Mutating a minibinder against a putative pre-16S rRNA nuclease

A lone glutamate stands out among the largely nonpolar residues of this site on the target, a putative pre-16S rRNA nuclease from a Vulcanimicrobiota bacterium. A 68-residue minibinder meets it with a tryptophan and a lysine. All structures and binding effects described here come from calculation, not experiment.

Target sequence: MIMALDVGSRRIGVAIAQRGSQLAIPLATIERGSRRDDLAQIQRYLDSYAVDELVIGDPLTLAGERGVAARAMDSFVEEVRRIFGGAIHRVDERMTTAQATKTLIAADVSRRKRRGIVDRMAAALILETFLATRRFDS

Starting binder: SAEAELDRIMEDFFRQARFIGVESLPDAFLWFFLKFRAIIRRNYSPEAERIAERFERRFRRYYDRARR

The two are predicted to dock like this:
């Protein structure tokens, strides 16, 4: 299994896919707490789905610069490396939440339902982008 | 063809559904079905609609069994 994380300030979207799939499963949304609690929840998903590759969104500014969020993400990724021995990939995520929101609005999903699922669907978009890139490189 | 693409998406869903928990199935179906609607919107045919109806019926049966 390949897993993607959309790491936001308040929530982490989680998606998974089998090798060879072109579409990702929006799996779950983690409500963020302490760093320790966040990592424990991520570890449970990594173990439950036998994940061997992890894809994490890379928060860049619109100018492509690395700011405070990128440095915090680097620290978070270092912690994940201590609990996960597989490959970790970074993917540009500047537009994925907006794309997921637009898709749900176009499908007439209620505002309340959108709020509950948008983060895991953004994670699915991150993972699908990675899968598409890998398919063209092979 | 659009119909072949819809069939591949449906089969991919059920291939992956075996590995996910019951609680995740409705949102996973919604996500895959949104892909269906996007394809049908661009390439409408009565057969594409029938494939979409078949996907919904097959998911309902699958989900009902998975909850038991």
């Amino acid at each position: 299994m390949i897993m993607a994380l959309d790491v936001g300030s308040r929530r982490i979207g989680v998606a998974i896919a089998q090798r060879g799939s072109q579409l990702a499963i929006p799996l779950a949304t983690i409500e963020r707490g302490s760093r320790r609690d966040d990592l424990a929840q991520i570890q449970r998903y990594l173990d439950s789905y036998a994940v061997d590759e992890l894809v994490i969104g890379d928060p860049l500014t619109l100018a492509g610069e690395r700011g405070v969020a990128a440095r915090a993400m680097d620290s978070f990724v270092e912690e994940v490396r201590r609990i996960f021995g597989g490959a970790i990939h970074r993917v540009d995520e500047r537009m994925t939440t907006a794309q997921a929101t637009k898709t749900l609005i176009a499908a007439d999903v209620s505002r309340r339902k959108r709020r509950g699922i948008v983060d895991r669907m953004a994670a699915a978009l991150i993972l699908e982008t990675f899968l598409a890139t890998r398919r063209f490189d092979s | 063809s659009a119909e072949a693409e819809l069939d591949r998406i449906m089969e991919d869903f059920f291939r992956q559904a075996r590995f996910i928990g019951v609680e995740s199935l409705p949102d996973a179906f919604l996500w895959f079905f949104l892909k269906f609607r996007a394809i049908i919107r661009r390439n409408y045919s009565p057969e594409a609609e029938r494939i979409a109806e078949r996907f919904e019926r097959r998911f309902r049966r699958y989900y009902d069994r998975a909850r038991r």

The glutamate is target E128, and its partners are W31 and K35 on binder helix 2. Binder helix 1 runs along the target loop containing Q18, S21 and L23. Each mutant is compared with the parent sequence, the best design so far, and residues belong to the binder unless assigned to the target.

1. D12E, L25W and F32Q together make predicted affinity fall sharply. On helix 2, F32 rests against target L23 and I25, whereas glutamine hydrogen bonds to the backbone of target A24. K35 also loses touch with target L23. E12 keeps the hydrogen bond to target S21 and position 25 has no steady contact, so lost nonpolar packing may contribute.

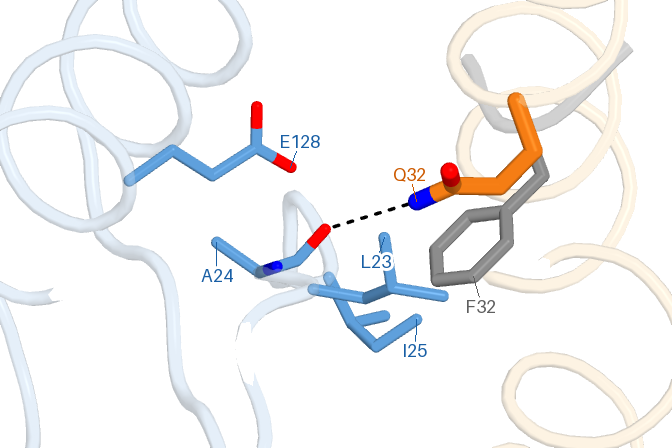
F32Q, with the old side chain in gray, the new one in orange, and target L23, A24, I25 and E128 in blue. Dashes in these pictures mark polar contacts in a single prediction; some don't hold up in repeat predictions, and the text doesn't count them.

2. R15Y, F32W and K35E are strongly disfavored by the calculation. The mutant cannot be placed reliably on the target. R15 only grazes the site in the parent, but K35 forms a salt bridge with target E128, which a glutamate would plausibly repel.

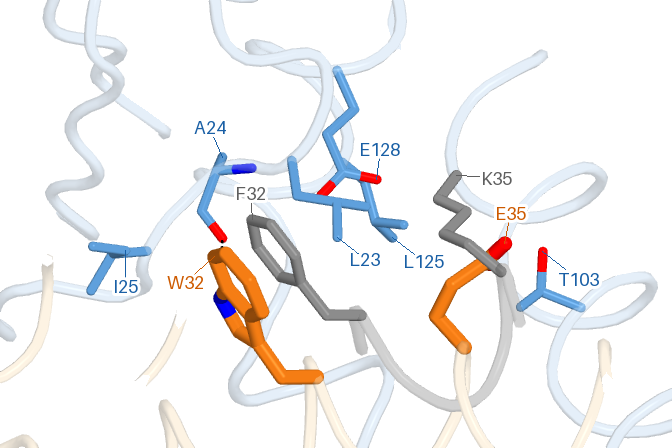
F32W and K35E with target L23, I25 and E128.

3. With F19L and S24A, predicted affinity rises. Leucine on helix 1 keeps the phenylalanine's contacts with target M1 and Q18, while alanine on helix 2 gives up a hydrogen bond to the backbone of target L27. These contacts do not explain the gain. Both mutations enter the parent sequence.

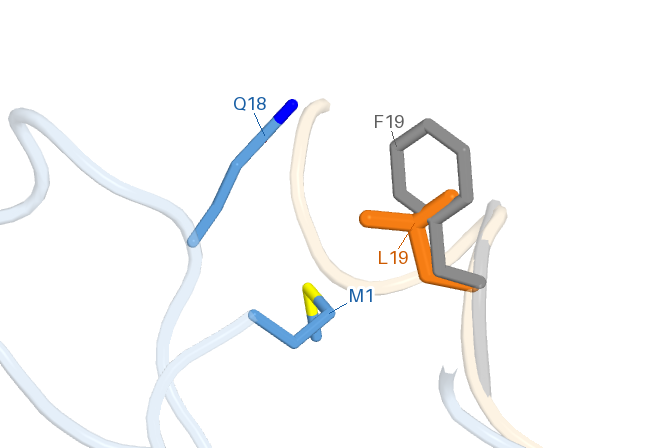
F19L beside target M1 and Q18.

4. D12S, W31H and L34M make the modelled interaction much weaker. Histidine preserves the tryptophan's hydrogen bond to target E128, but the smaller ring no longer lies against target M121 or L125. S12 loses the hydrogen bond to target S21, while M34 still meets target T103 and A107. Either loss could matter.

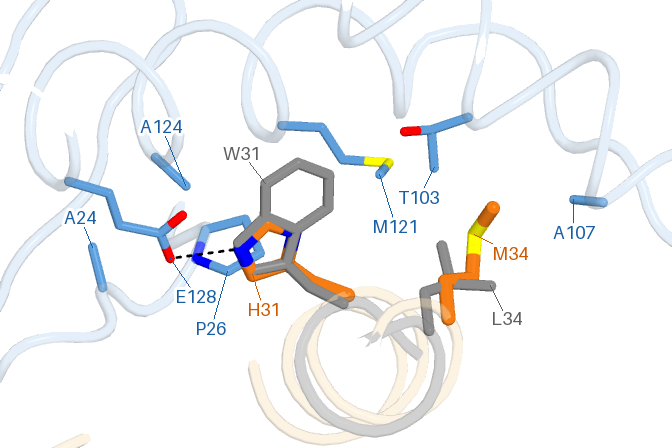
W31H and L34M among target P26, T103, A107, M121 and E128.

5. Predicted affinity decreases with I9L, G21P and W31H. L9 still touches target L23, and the proline in the binder's loop reaches target L27. Histidine again loses target L125, and I20 parts from target Y49, so the new loop contact may not repay the packing lost elsewhere.

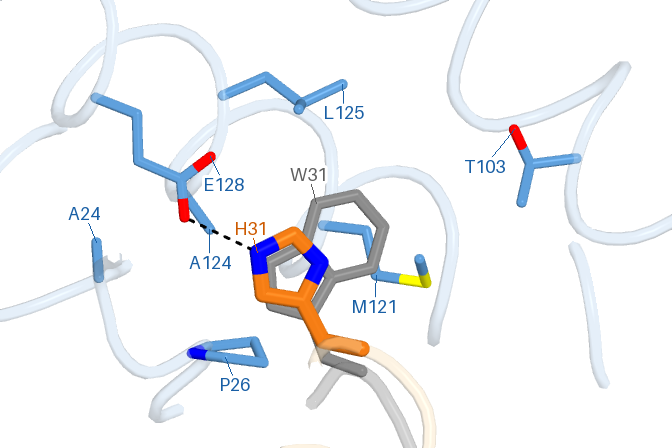
W31H with target P26, M121, A124, L125 and E128.

6. E5D and L19A leave predicted affinity about the same, and the parent is kept. Position 5 has no steady contact. Alanine only brushes target M1 and Q18, while a backbone hydrogen bond appears between R15 and target Q18. The leucine's packing may be dispensable, or the new bond may offset its loss.

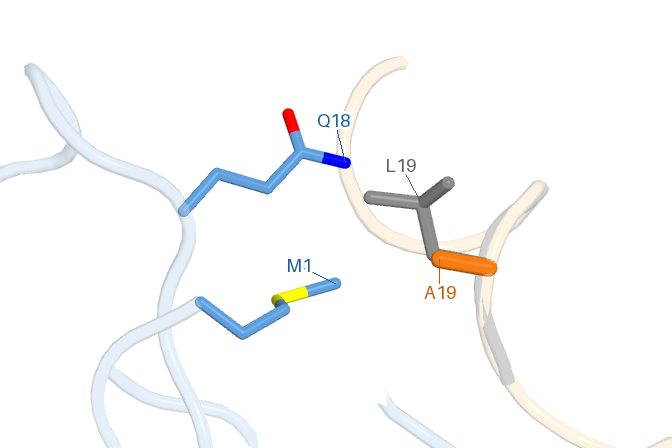
L19A beside target M1 and Q18.

7. L19I and D27L are predicted to destabilize the complex. Isoleucine keeps the contacts of L19. On helix 2, D27 forms salt bridges with target K113 and R120, which leucine trades for packing against target P26, I117, R120 and M121. The trade seems a poor one here, although neither mutation is tested alone.

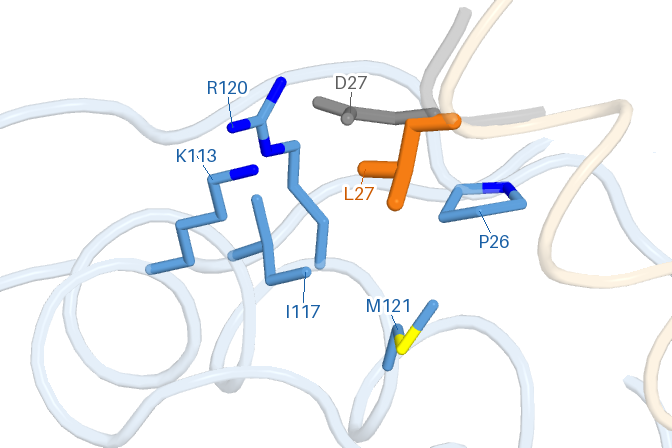
D27L with target P26, K113, I117, R120 and M121.

8. For D12H, L19M and I20W, predicted affinity falls steeply. No dependable bound arrangement emerges. In the parent, the loop residue I20 nestles among target I16, I25, L27 and Y49, where tryptophan may be too bulky, though the other mutations could share the blame.

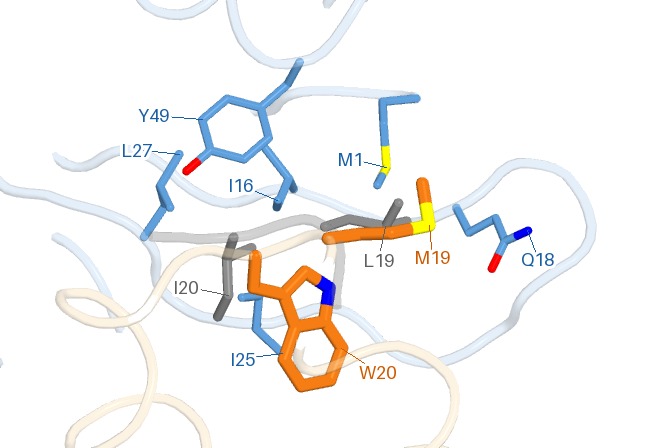
I20W and L19M with target M1, I16, Q18, I25, L27 and Y49.

9. The calculation strongly disfavors D12N, F32L and K35S. It leaves the binder's position uncertain, so the new contacts are unknown. Serine is short and uncharged and cannot reproduce the salt bridge from K35 to target E128, which is one possible cause.

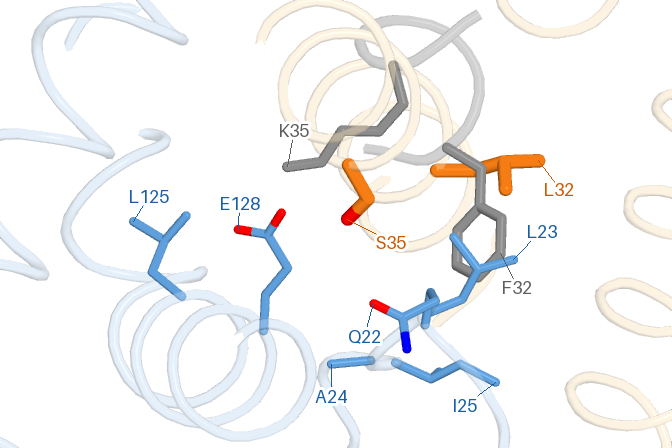
F32L and K35S near target L23, A24, I25 and E128.

10. W31H and L34M bring a large decrease in predicted affinity. Histidine holds on to target E128 but loses target L125, and methionine shifts from target T103 and A107 to target L104. This is mutant 4 without D12S, so the helix 2 pair is enough to do the damage.

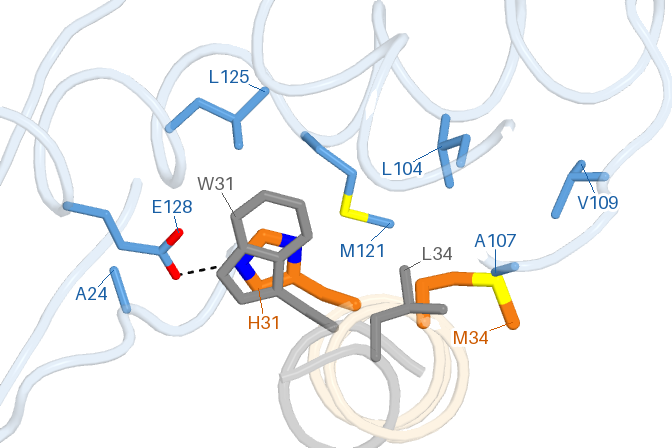
W31H and L34M with target L104, A107, M121, L125 and E128.

11. With E5Y, D12E and K35I, the modelled interaction gets far weaker. The complex has no trustworthy geometry. Isoleucine might mimic the lysine's nonpolar contact with target L23, but it offers no charge to target E128. As in mutants 2 and 9, the result suggests a role for K35 without isolating it.

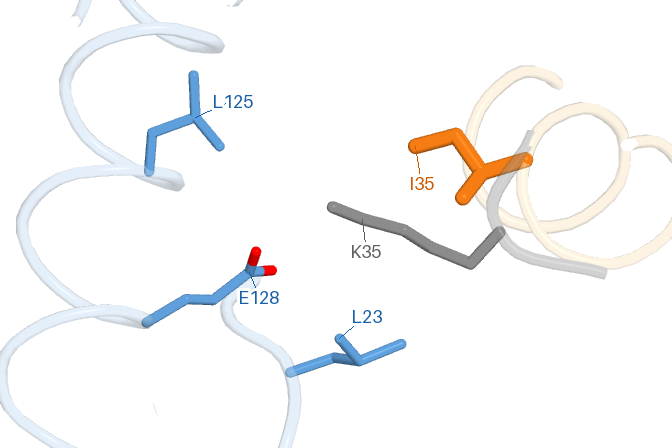
K35I laid onto the parent's pose, with target L23, L125 and E128.

12. R15F, I20L and D27Y are predicted to destabilize the complex greatly. F15 gains contact with target Q18, but L20 retains only target I25 from the patch that isoleucine covers. Tyrosine lies against target I117 and R120 without the aspartate's salt bridges. Both side-chain shape and charge may be at work.

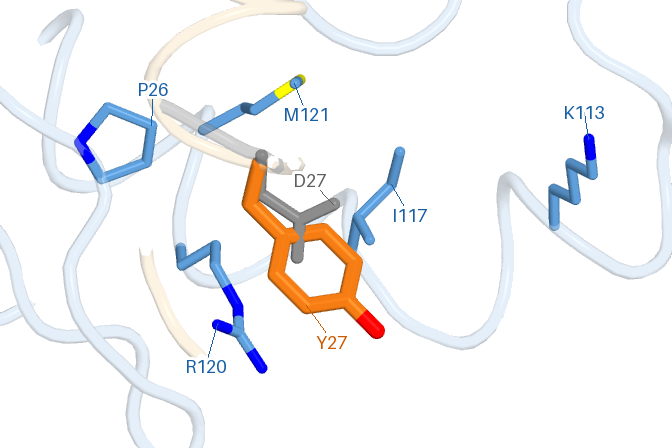
D27Y with target K113, I117 and R120.

13. E5Q and I20E make predicted affinity fall a long way. The calculation settles on no convincing placement. Since E5 has no steady contact in the parent, the likelier cause is I20E, which would push a charge into the nonpolar patch around target I16, I25 and L27.

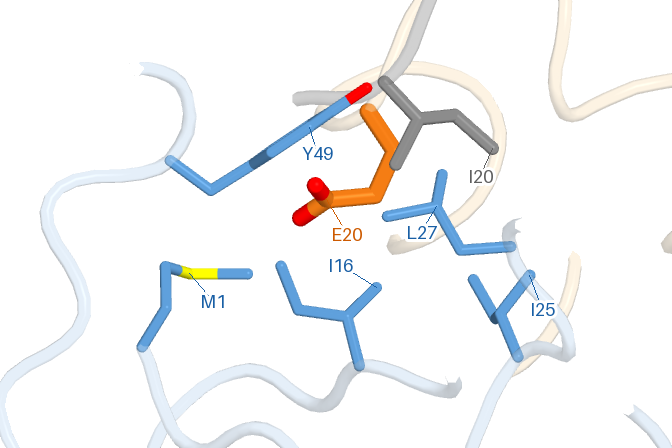
I20E with target I16, I25, L27 and Y49.

14. Predicted affinity increases with D12S, F32V and R42A. Serine here keeps the hydrogen bond to target S21 and adds packing against target L23. Valine retains target L23 but releases target A24 and I25, and position 42 has no steady contact. Meanwhile W31 gains a hydrogen bond to the backbone of target A24, and D27 reaches target I117. Smaller side chains may let the helices settle differently. All three mutations join the parent sequence.

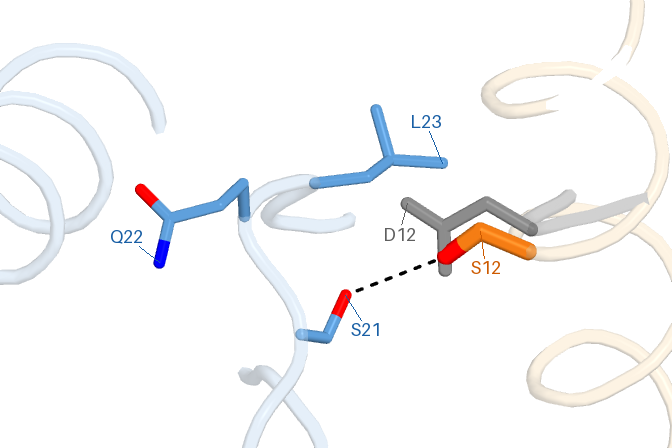
D12S beside target S21, Q22 and L23.

15. D27T and W31H leave the modelled interaction essentially unchanged, so the parent stays. Threonine gives up the salt bridges but sits against target P26, I117 and R120. Histidine keeps the tryptophan's hydrogen bonds while losing target M121 and L125. The contacts do not show why these losses are tolerated; perhaps the two mutations compensate for each other.

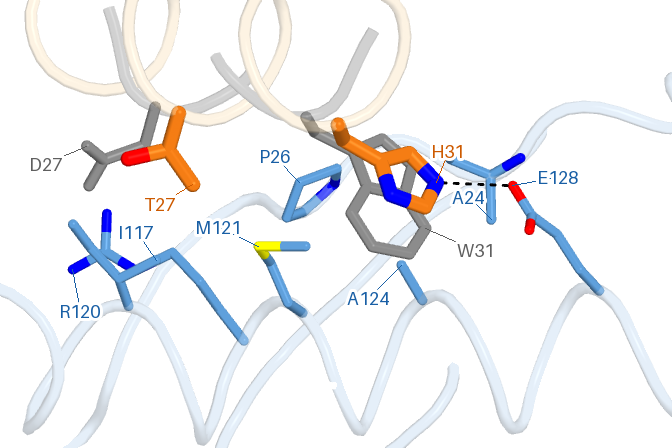
W31H and D27T with target A24, P26, I117, R120 and E128.

16. On the current parent, W31H and L34M are heavily disfavored by the calculation. Histidine loses target M121, and methionine leaves target T103 and A107 for target I105. D27 also switches a salt bridge from target K113 to target R114, which suggests that helix 2 sits differently against this face.

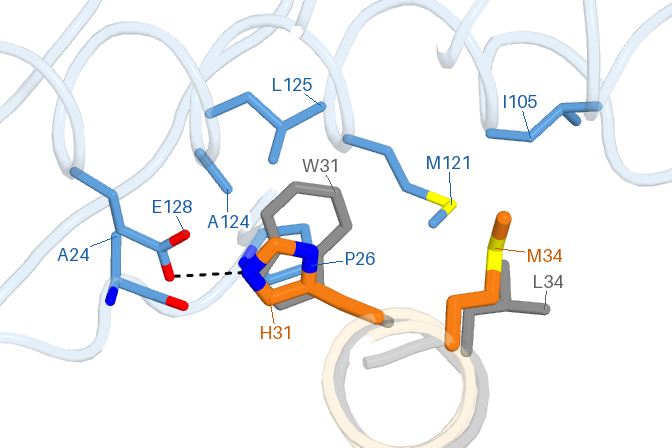
W31H and L34M with target P26, I105, M121, L125 and E128.

17. Q16L and D27K cause predicted affinity to decrease sharply. On helix 1, Q16 hydrogen bonds to target S21 and the backbone of target Q18 and L23, whereas leucine keeps only the packing. K27 reaches the backbone of target R120 but replaces salt bridges with a positive charge in a basic region. Either change could be costly.

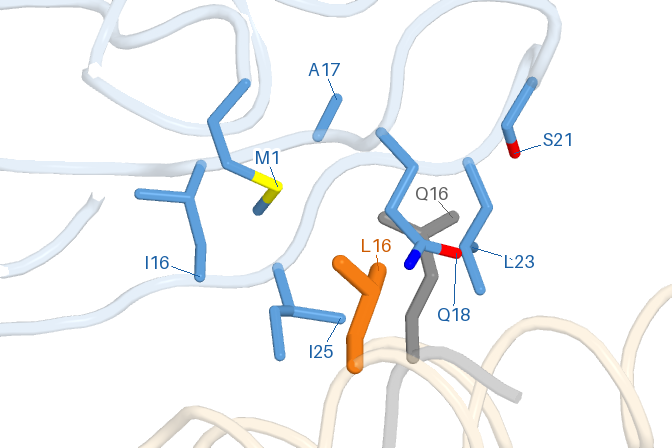
Q16L with target Q18, S21, L23 and I25.

18. The modelled interaction gets much weaker with Q16H, L19Y and D27F. There is no reliable model of the new contacts. Histidine may fail to match the glutamine's hydrogen bonding geometry, tyrosine adds bulk near target M1 and Q18, and phenylalanine cannot form salt bridges.

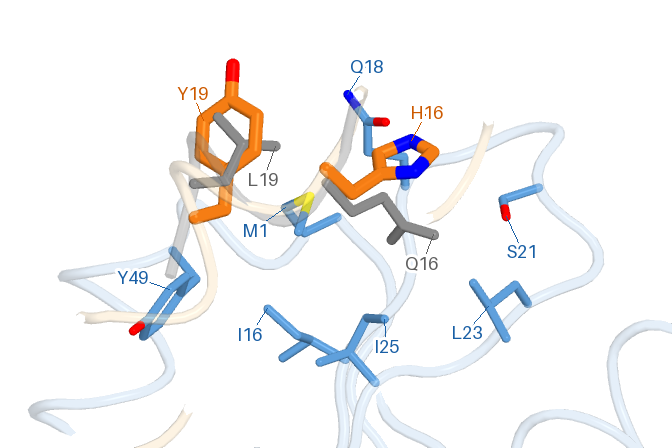
Q16H and L19Y laid onto the parent's pose, with target M1, Q18, S21 and L23.

19. W31H and E53A are predicted to destabilize the complex severely. Histidine keeps most of the tryptophan's contacts, but D27 loses its salt bridge to target K113, and L34 leaves target T103 and A107. Position 53 on helix 3 has no steady contact. The smaller ring may unsettle its neighbors, although an effect of E53A on the binder's fold cannot be excluded.

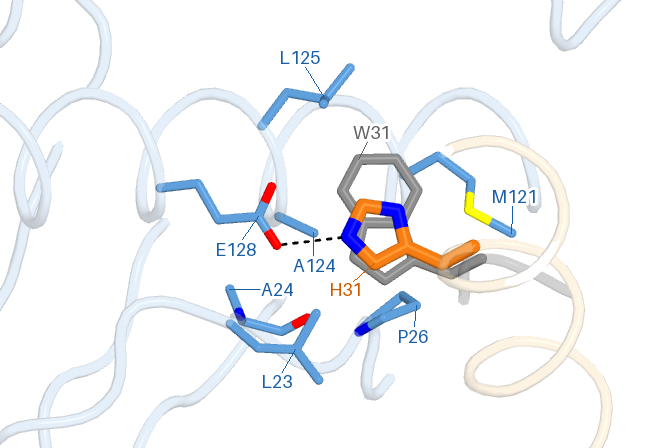
W31H with target A24, P26, M121, L125 and E128.

The best design is mutant 14, which carries D12S, F19L, S24A, F32V and R42A. The calculation favors it strongly over the starting binder and models its interface with confidence.

Final binder: SAEAELDRIMESFFRQARLIGVEALPDAFLWVFLKFRAIIRANYSPEAERIAERFERRFRRYYDRARR

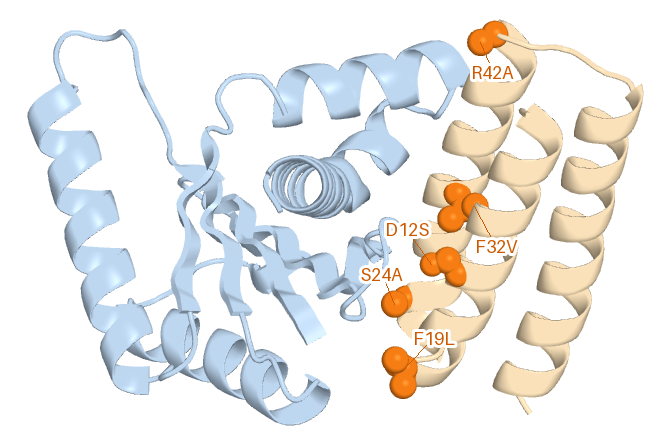
The final complex, with the target in pale blue, the binder in pale orange, and side chains that differ from the start as orange spheres.

The predictions favor a binder that covers the target's nonpolar surface while pairing with the polar groups around it. Because mutations always come in groups, each preference is an inference. On helix 1, the favored design uses Q16 to hydrogen bond to the target loop and a small polar residue at 12 beside target S21. Leucine suits position 19, though alanine appears tolerated. In the following loop, isoleucine at 20 fits target I16, I25 and L27, and mutants with a bulkier, charged or differently branched residue there are all disfavored.

On helix 2, the predictions favor W31, which combines broad packing with a hydrogen bond to target E128, and a positive K35 beside that same glutamate. They also favor a compact nonpolar valine at 32 against target L23, leucine at 34 against target T103 and A107, and aspartate at 27 facing target K113 and R120. The changes to avoid are removing the charge at 35, placing a large or positive residue at 27, and shrinking W31 to histidine, which preserves predicted affinity only in the mutant that also has threonine at 27.